Fitting a Minibinder to Citrobacter PmrD

The site on this Citrobacter PmrD domain-containing signal transduction protein combines two kinds of chemistry. Its strands present aliphatic and aromatic side chains, interspersed with charged residues and bordered by polar loops. A binder must cover the nonpolar surface while leaving the polar groups either solvated or paired.

The target sequence is: MEWHVKKSCCLKKTGKIYIVICDSGGSLKMLAEAQTSERVNVGDLLSPLKDALYCINLDTSRVIKIIDARQYHCDDWQRLLHLSEGK

The starting binder, 94 residues long, is: SPLRGLLRVDESKNTNPANGRRLMRIFRENPDLNPLAARAFAHALRGDYESSEFARAVTGIHRRLRRRSRFTAEEFLDALGVLRESFREAARLQ

Modelled complex:
């Protein structure tokens, strides 16, 4: 199943990336912690490779691993944005 | 794991992208299933197909759908990305 990136932030201190992703129909939004050396942008498409690995925009050299995921809630995202600002 | 027999992978078998579209249409039409869907996809996103929590979420969704659709357990697991044979094949060619 493919996922569209709706929001993205990076905690510079840890290098961890947090993303809001949804299905193409917009019915299911997930908040995910990801690990990658790649830049993840709003509008990016995540396509499954295997297990927790996805490629970005059908580019198999740009790989992202999903570490954790949960249902998206706006309050959780707002807390992450505060953390990404060093607060 | 209760899903172990359902996770057996036939490397010659192609995934059916229609299963994913059918499942997402069902969730759009049945928003009461969204918490179960979110739990199942939380595990599927990180490749955790062996946990009892994933098995309970999948079973709970399938139980609620069995009278409303003709989804088999295999088709449902394919829709969740458990049977991602086309992507395993692409990874082997790298």
């Amino acid at each position: 199943m493919e996922w569209h990136v709706k929001k993205s932030c990076c905690l510079k201190k840890t290098g961890k990336i947090y993303i809001v992703i949804c299905d193409s129909g917009g019915s299911l939004k997930m908040l995910a912690e990801a690990q990658t050396s790649e830049r993840v942008n709003v509008g990016d498409l995540l396509s499954p490779l295997k297990d927790a690995l996805y490629c970005i925009n059908l580019d198999t050299s740009r790989v992202i691993k999903i570490i954790d995921a949960r249902q998206y809630h706006c309050d959780d995202w707002q807390r992450l944005l505060h953390l990404s600002e060093g607060k | 794991s209760p899903l172990r027999g359902l996770l057996r992978v036939d490397e010659s078998k192609n995934t059916n992208p229609a299963n994913g579209r059918r499942l997402m249409r069902i969730f759009r039409e049945n928003p009461d299933l969204n918490p179960l869907a979110a739990r199942a996809f939380a595990h599927a996103l990180r490749g955790d197909y062996e946990s009892s929590e994933f098995a309970r979420a999948v079973t709970g969704i399938h139980r609620r759908l069995r009278r409303r659709s003709r989804f088999t357990a295999e088709e449902f697991l394919d829709a969740l990305g458990v049977l991602r044979e086309s992507f395993r094949e692409a990874a082997r060619l790298q």

Every structure here is computed, and every binding outcome is inferred from those structures without measurement.

Initially, binder helix 3 lays Ala38, Phe41, Ala42, Leu45 and Arg46 across the strands, helix 2 contributes Met24 and Arg28, and helix 6 adds Phe87. Each mutant is made from, and compared with, the best design so far, called the template.

1. Predicted engagement of the target by A37L/L45A/R46Q wanes sharply, and no reliable complex emerges. In the template, Leu45 rests against target Trp3, Ile21, Met30, Tyr54, Ile66 and Ala69, Arg46 forms a salt bridge with target Asp68, and Ala37 grazes target Leu28. Shortening the leucine and neutralizing the arginine could both be costly, but their effects cannot be separated.

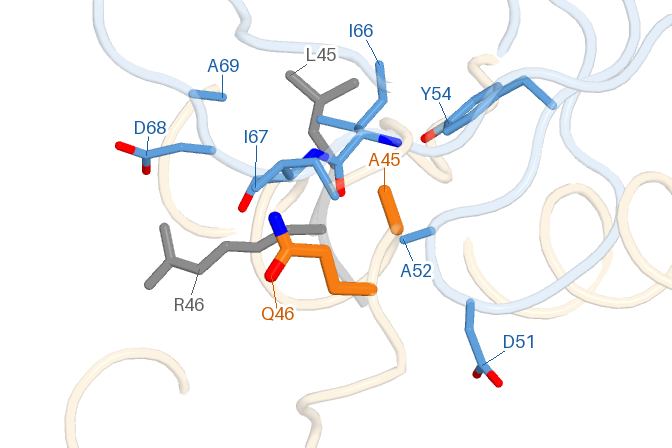
L45A/R46Q is overlaid on the template pose near target Tyr54, Ile66 and Asp68, with old side chains gray, new ones orange and target residues blue. Dashes in these pictures mark polar contacts in a single prediction; only those that persist from model to model count as bonds in the text.

2. M24L/A38S/A42L is computed to reduce affinity greatly, leaving the binder's placement uncertain. Binder Met24 had contacted target Met1 and Asp23, Ala38 target Met30 and Gln71, and Ala42 target Ala69. Alanine lets a helix approach closely, so added polarity or bulk may spoil the fit.

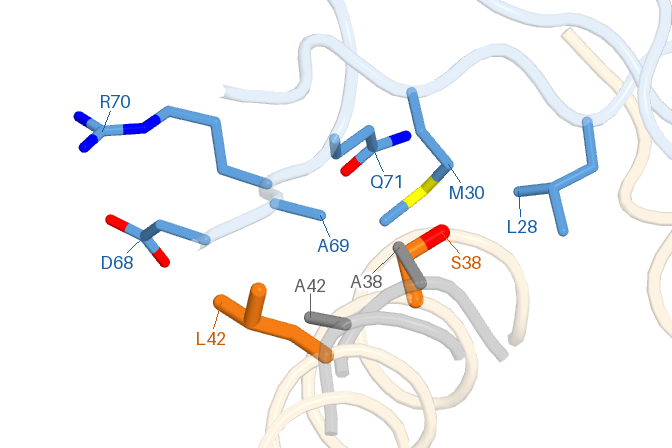
A38S/A42L is shown with target Met30, Ala69 and Gln71.

3. If P35E is introduced, the target is expected to find the binder an essentially unchanged partner. Both proline and glutamate at this helix 3 position merely brush target Gln71. Elsewhere, binder Arg46 loses its salt bridge and Phe87 its contact with target Pro48, suggesting that neither interaction is essential. The template stays.

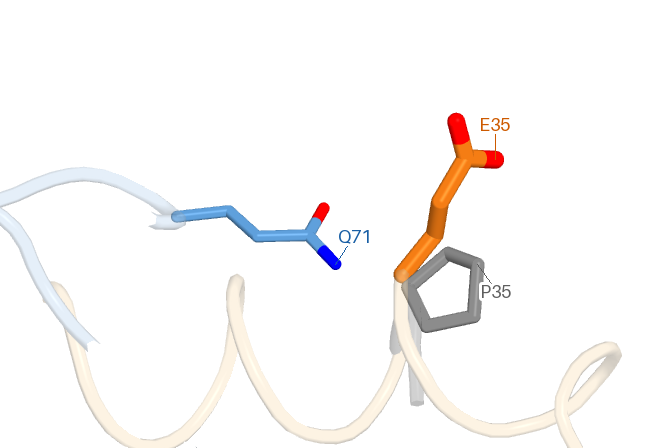
P35E is shown beside target Gln71.

4. Modelling suggests that F87I hardly affects recognition of the target. Isoleucine gives up the phenylalanine's contact with target Pro48 and finds no lasting substitute, so this helix 6 contact seems dispensable. The edit is not kept.

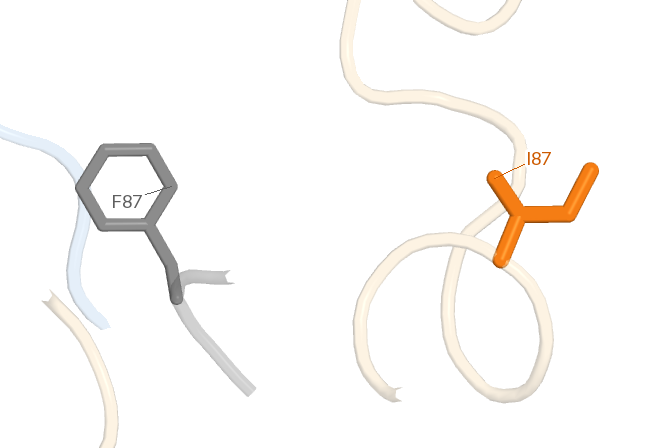
F87I is shown with the old binder overlaid on the new pose.

5. The predicted verdict on R28L/A42M/R84M is much worsened binding, with no dependable pose. Binder Arg28 had lain against target Ser27, while Arg84 had no stable contact. A larger residue again replaces binder Ala42 opposite target Ala69, making crowding a plausible but unproven cause.

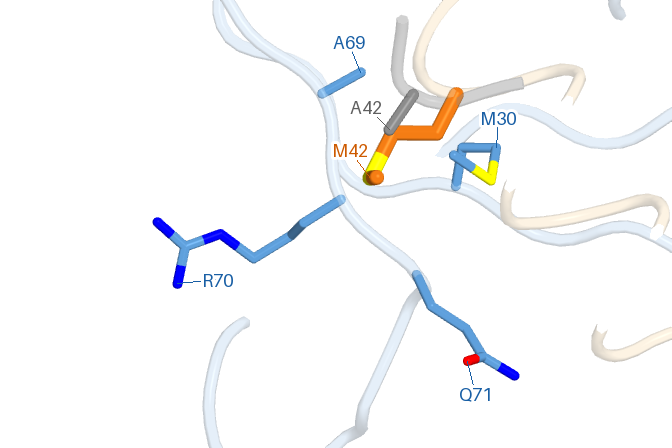
A42M is shown with target Met30, Ala69, Arg70 and Gln71.

6. The N34Q/L45Y/F87M mutant is predicted to bind far less avidly than the template and cannot be placed reliably. Binder Asn34 only skimmed target Ser27 and Gln71, and position 87 has already tolerated an edit. Suspicion therefore falls on binder Tyr45, whose ring and hydroxyl may suit the hydrophobic patch poorly.

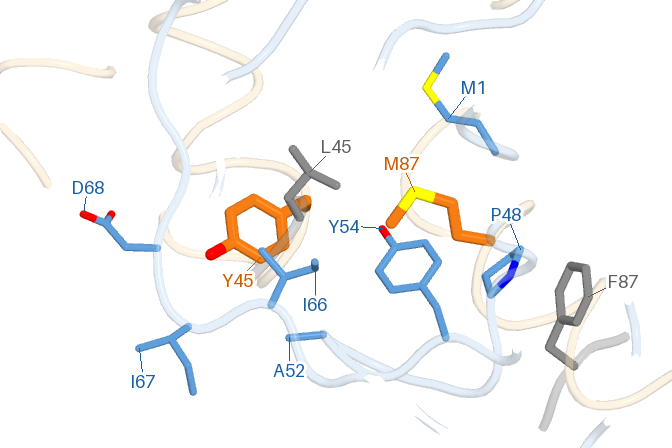
L45Y/F87M is shown with target Pro48, Tyr54 and Ile66.

7. Predicted engagement intensifies with A44V. On helix 3, valine is only marginally in touch with target Asp51 and Tyr54, as alanine was, so the contacts do not explain the gain. This mutant becomes the template.

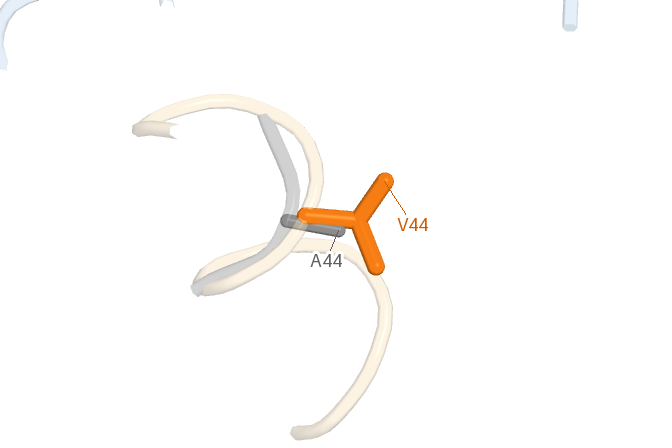
A44V is shown with no target residue close enough to draw.

8. R28S/L45V/A90F is modelled as a strongly affinity-reducing change, without a trustworthy complex. Binder Ala90 had no regular target contact, whereas Arg28 met target Ser27 and Leu45 covered the hydrophobic patch. Valine is nonpolar too, but it is shorter and less favorable in helices, which may contribute to the loss.

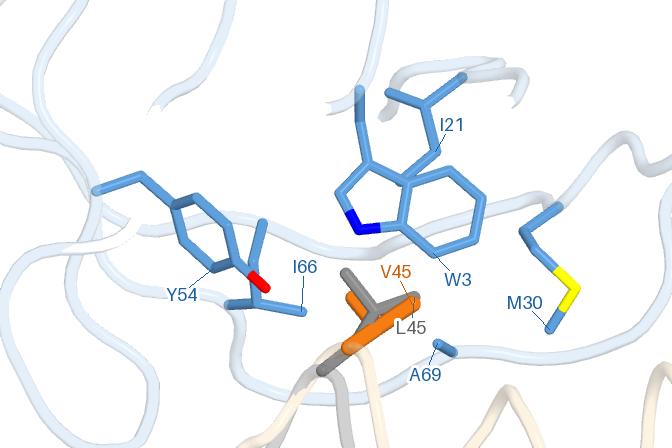
L45V is shown with target Trp3, Ile21, Met30 and Tyr54.

9. With A38L/F41L/L45E, the binder is expected to be a far looser partner, and its position becomes uncertain. All three edits alter helix 3 packing, including that of Phe41 against target Met1, Trp3 and Leu28. Binder Glu45 is a likely liability, since burying a carboxylate among nonpolar groups strips away its water without compensation.

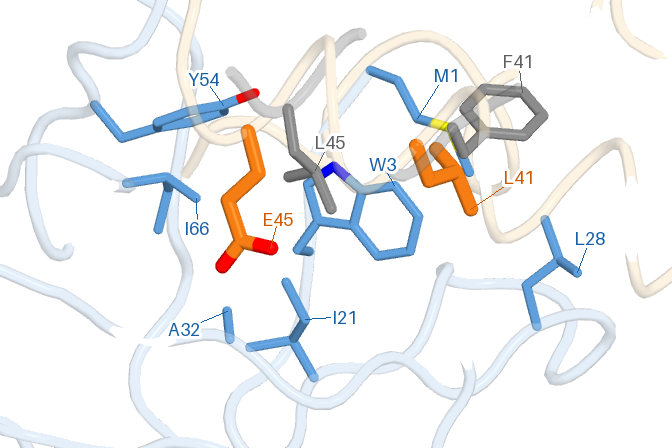
F41L/L45E is overlaid on the template pose near target Trp3, Ile21, Leu28 and Tyr54.

10. Modelling suggests that M24D hinders recognition. Methionine packed against target Met1 and Asp23, with a backbone hydrogen bond to target Ser27; aspartate contacts target Gly25 in a shifted pose. Lost nonpolar packing may explain the decline in this template.

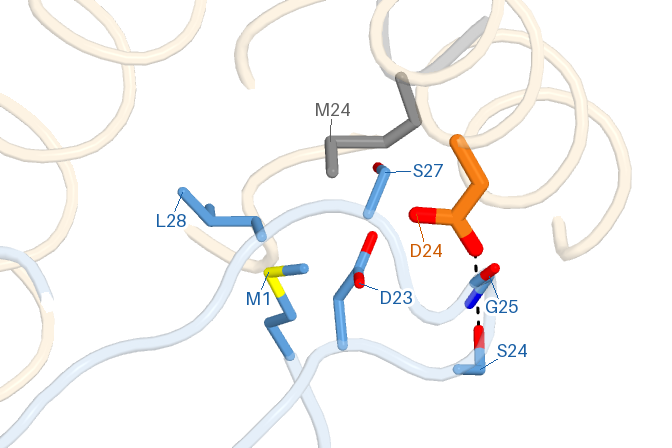
M24D is shown with target Met1, Asp23, Gly25 and Ser27.

11. The computed verdict on N14L/M24D/N34H is greatly improved binding. The pose shifts and helix 1 joins the interface: Leu14 makes a backbone-to-backbone hydrogen bond with target Met1 that Asn14 lacked, Thr15 meets target Pro48, and Glu11 bonds to the backbone of target Asp51 despite their like charges. Binder His34 packs against target Ser27 and bonds to its backbone, where asparagine only grazed it. Binder Asp24 bonds to the backbone of target Gly25, although it lies near the similarly negative target Asp23. Since M24D alone was unfavorable, its companions apparently offset its cost or give it a better setting. All three enter the template.

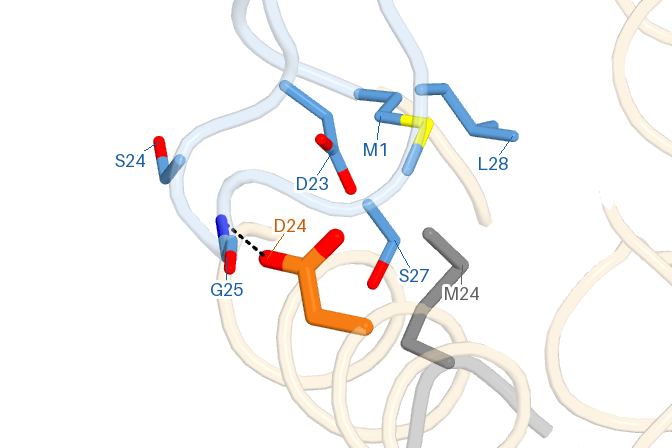
M24D is shown with target Asp23, Ser24, Gly25 and Ser27.

12. The D24I/R28P/R46V mutant is expected to bind much less avidly than the template. Binder Ile24 loses the hydrogen bond to target Gly25, and Pro28 loses the backbone bond to target Ser27; proline may also distort helix 2. Binder Val46 contacts target Ile66 in place of Ile67, and helix 1 loses its bonds to target Met1 and Asp51. The cost may lie in this depleted polar network.

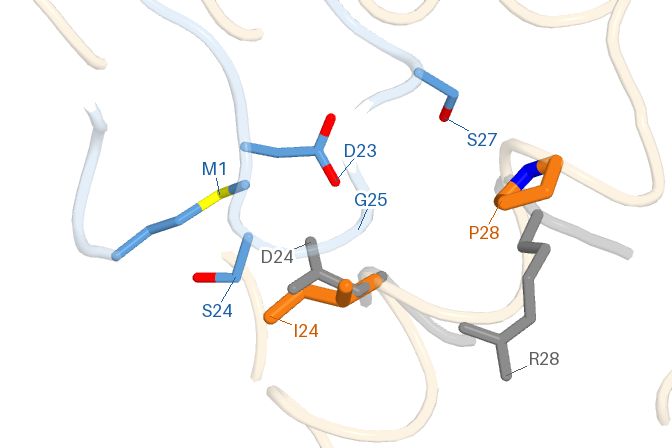
D24I/R28P is shown with target Asp23, Gly25 and Ser27.

13. Modelled engagement wanes steeply with L14V/T15M/G20F. Binder Phe20 packs against target Met1 and Asp23, where glycine scarcely reached, but the pose shifts. Helix 1 releases target Met1, Pro48 and Asp51, and binder Asp24 switches its hydrogen bond from target Gly25 to Ser27. The new packing apparently cannot repay these losses.

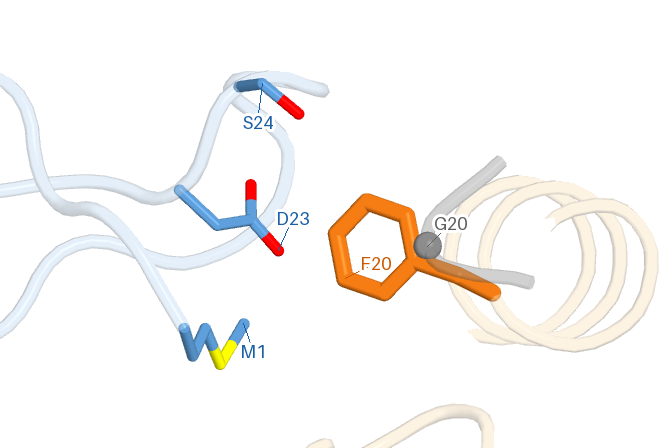
G20F is shown near target Met1, Asp23 and Ser24, with the old binder overlaid on the new pose.

14. D24T/L45F/R46K is predicted to be an affinity-reducing change. Binder Phe45 covers the same patch as leucine, and both it and Lys46 make backbone hydrogen bonds to target Lys65. However, the pose shifts, binder Thr24 lacks the bond to target Gly25, and helix 1 again loses its hydrogen bonds. Keeping the patch covered seems insufficient by itself.

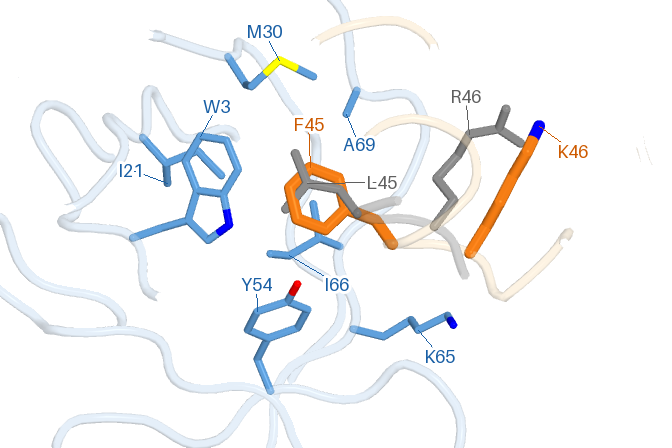
L45F/R46K is shown with target Trp3, Met30, Tyr54 and Lys65.

15. If R8K/S12D/F41M is introduced, the target is expected to find the binder a tighter partner. Binder Asp12 forms a salt bridge with target Lys50, where serine had no stable contact. Flexible Met41 retains the phenylalanine's partners, target Met1, Trp3 and Leu28, while binder loop position 8 remains unengaged. Binder Glu11, Thr15 and Phe27 gain packing on target Lys50, Leu49 and Met1, respectively, as binder Arg46 loses its own. The charge pair is an attractive explanation, though it is not isolated. All three edits are carried forward.

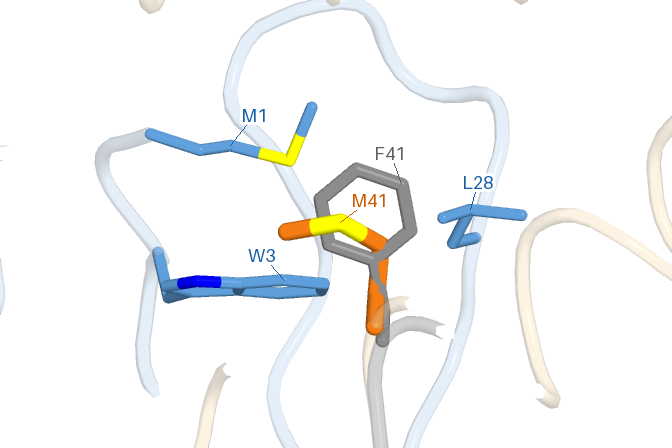
F41M is shown with target Met1, Trp3 and Leu28.

16. Modelling suggests that R46W severely hinders recognition, leaving no credible pose. Binder Arg46 now only skims target Ala52 and Ile66 through Ala69, so lost contacts hardly explain the result. A rigid indole may not fit where a flexible, charged chain can turn toward water.

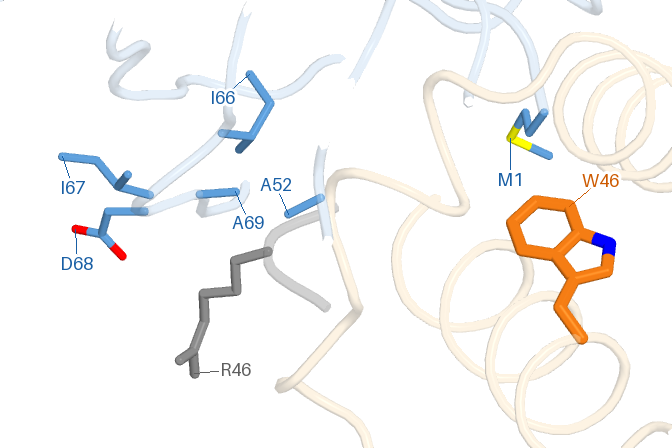
R46W is overlaid on the template pose near target Ile66, Ile67 and Asp68.

17. The predicted verdict on L14F/G20Y/H34L is much worsened binding. Binder Leu34 still packs against target Ser27 and Leu28 but loses histidine's hydrogen bonds. Binder Tyr20 gains a bond to the backbone of target Glu2, yet the pose shifts, binder Phe14 finds no lasting contact, and Glu11 leaves target Lys50 and Asp51. As with G20F, bulk at position 20 may displace helix 1.

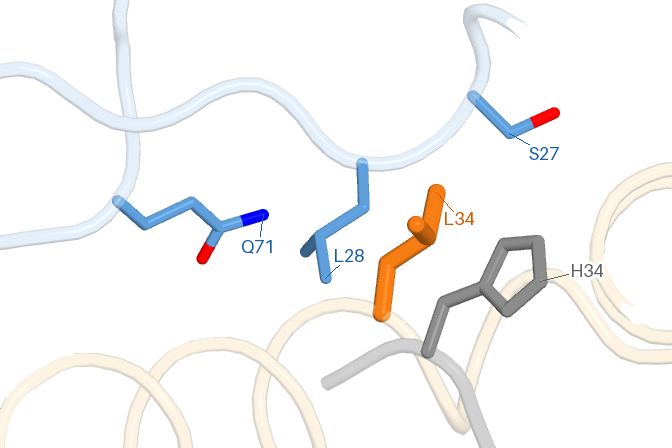
H34L is shown with target Ser27, Leu28 and Gln71.

The best design is mutant 15, which carries R8K/S12D/N14L/M24D/N34H/F41M/A44V. Its interface is confidently modelled, and it is predicted to bind far better than the starting binder.

Its sequence is: SPLRGLLKVDEDKLTNPANGRRLDRIFRENPDLHPLAARAMAHVLRGDYESSEFARAVTGIHRRLRRRSRFTAEEFLDALGVLRESFREAARLQ

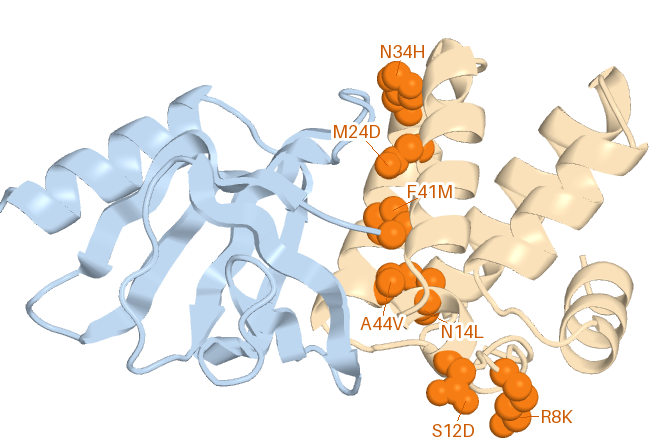
The final complex shows the target in pale blue, the binder in pale orange and the side chains that differ from the start as orange spheres.

The predictions favor a nonpolar center on binder helix 3: Leu45 against target Trp3, Ile21, Met30, Tyr54 and Ala69, methionine or phenylalanine at 41, small alanines at 38 and 42, and valine at 44. Binder Leu23 and Phe27 extend this surface over target Met1. Around it, they favor polar partners: His34 hydrogen-bonded to target Ser27, Asp12 paired with target Lys50, and Glu11 bonded to the backbone of target Asp51, with Thr15 packed against target Pro48 and Leu49. Binder Asp24 is favored only in the company of Leu14 and His34.

The clearest thing to avoid is tryptophan at binder position 46. Replacing Leu45, enlarging Ala42 or Gly20, and giving up the peripheral hydrogen bonds also accompany weaker predicted binding, although that evidence comes from combined edits.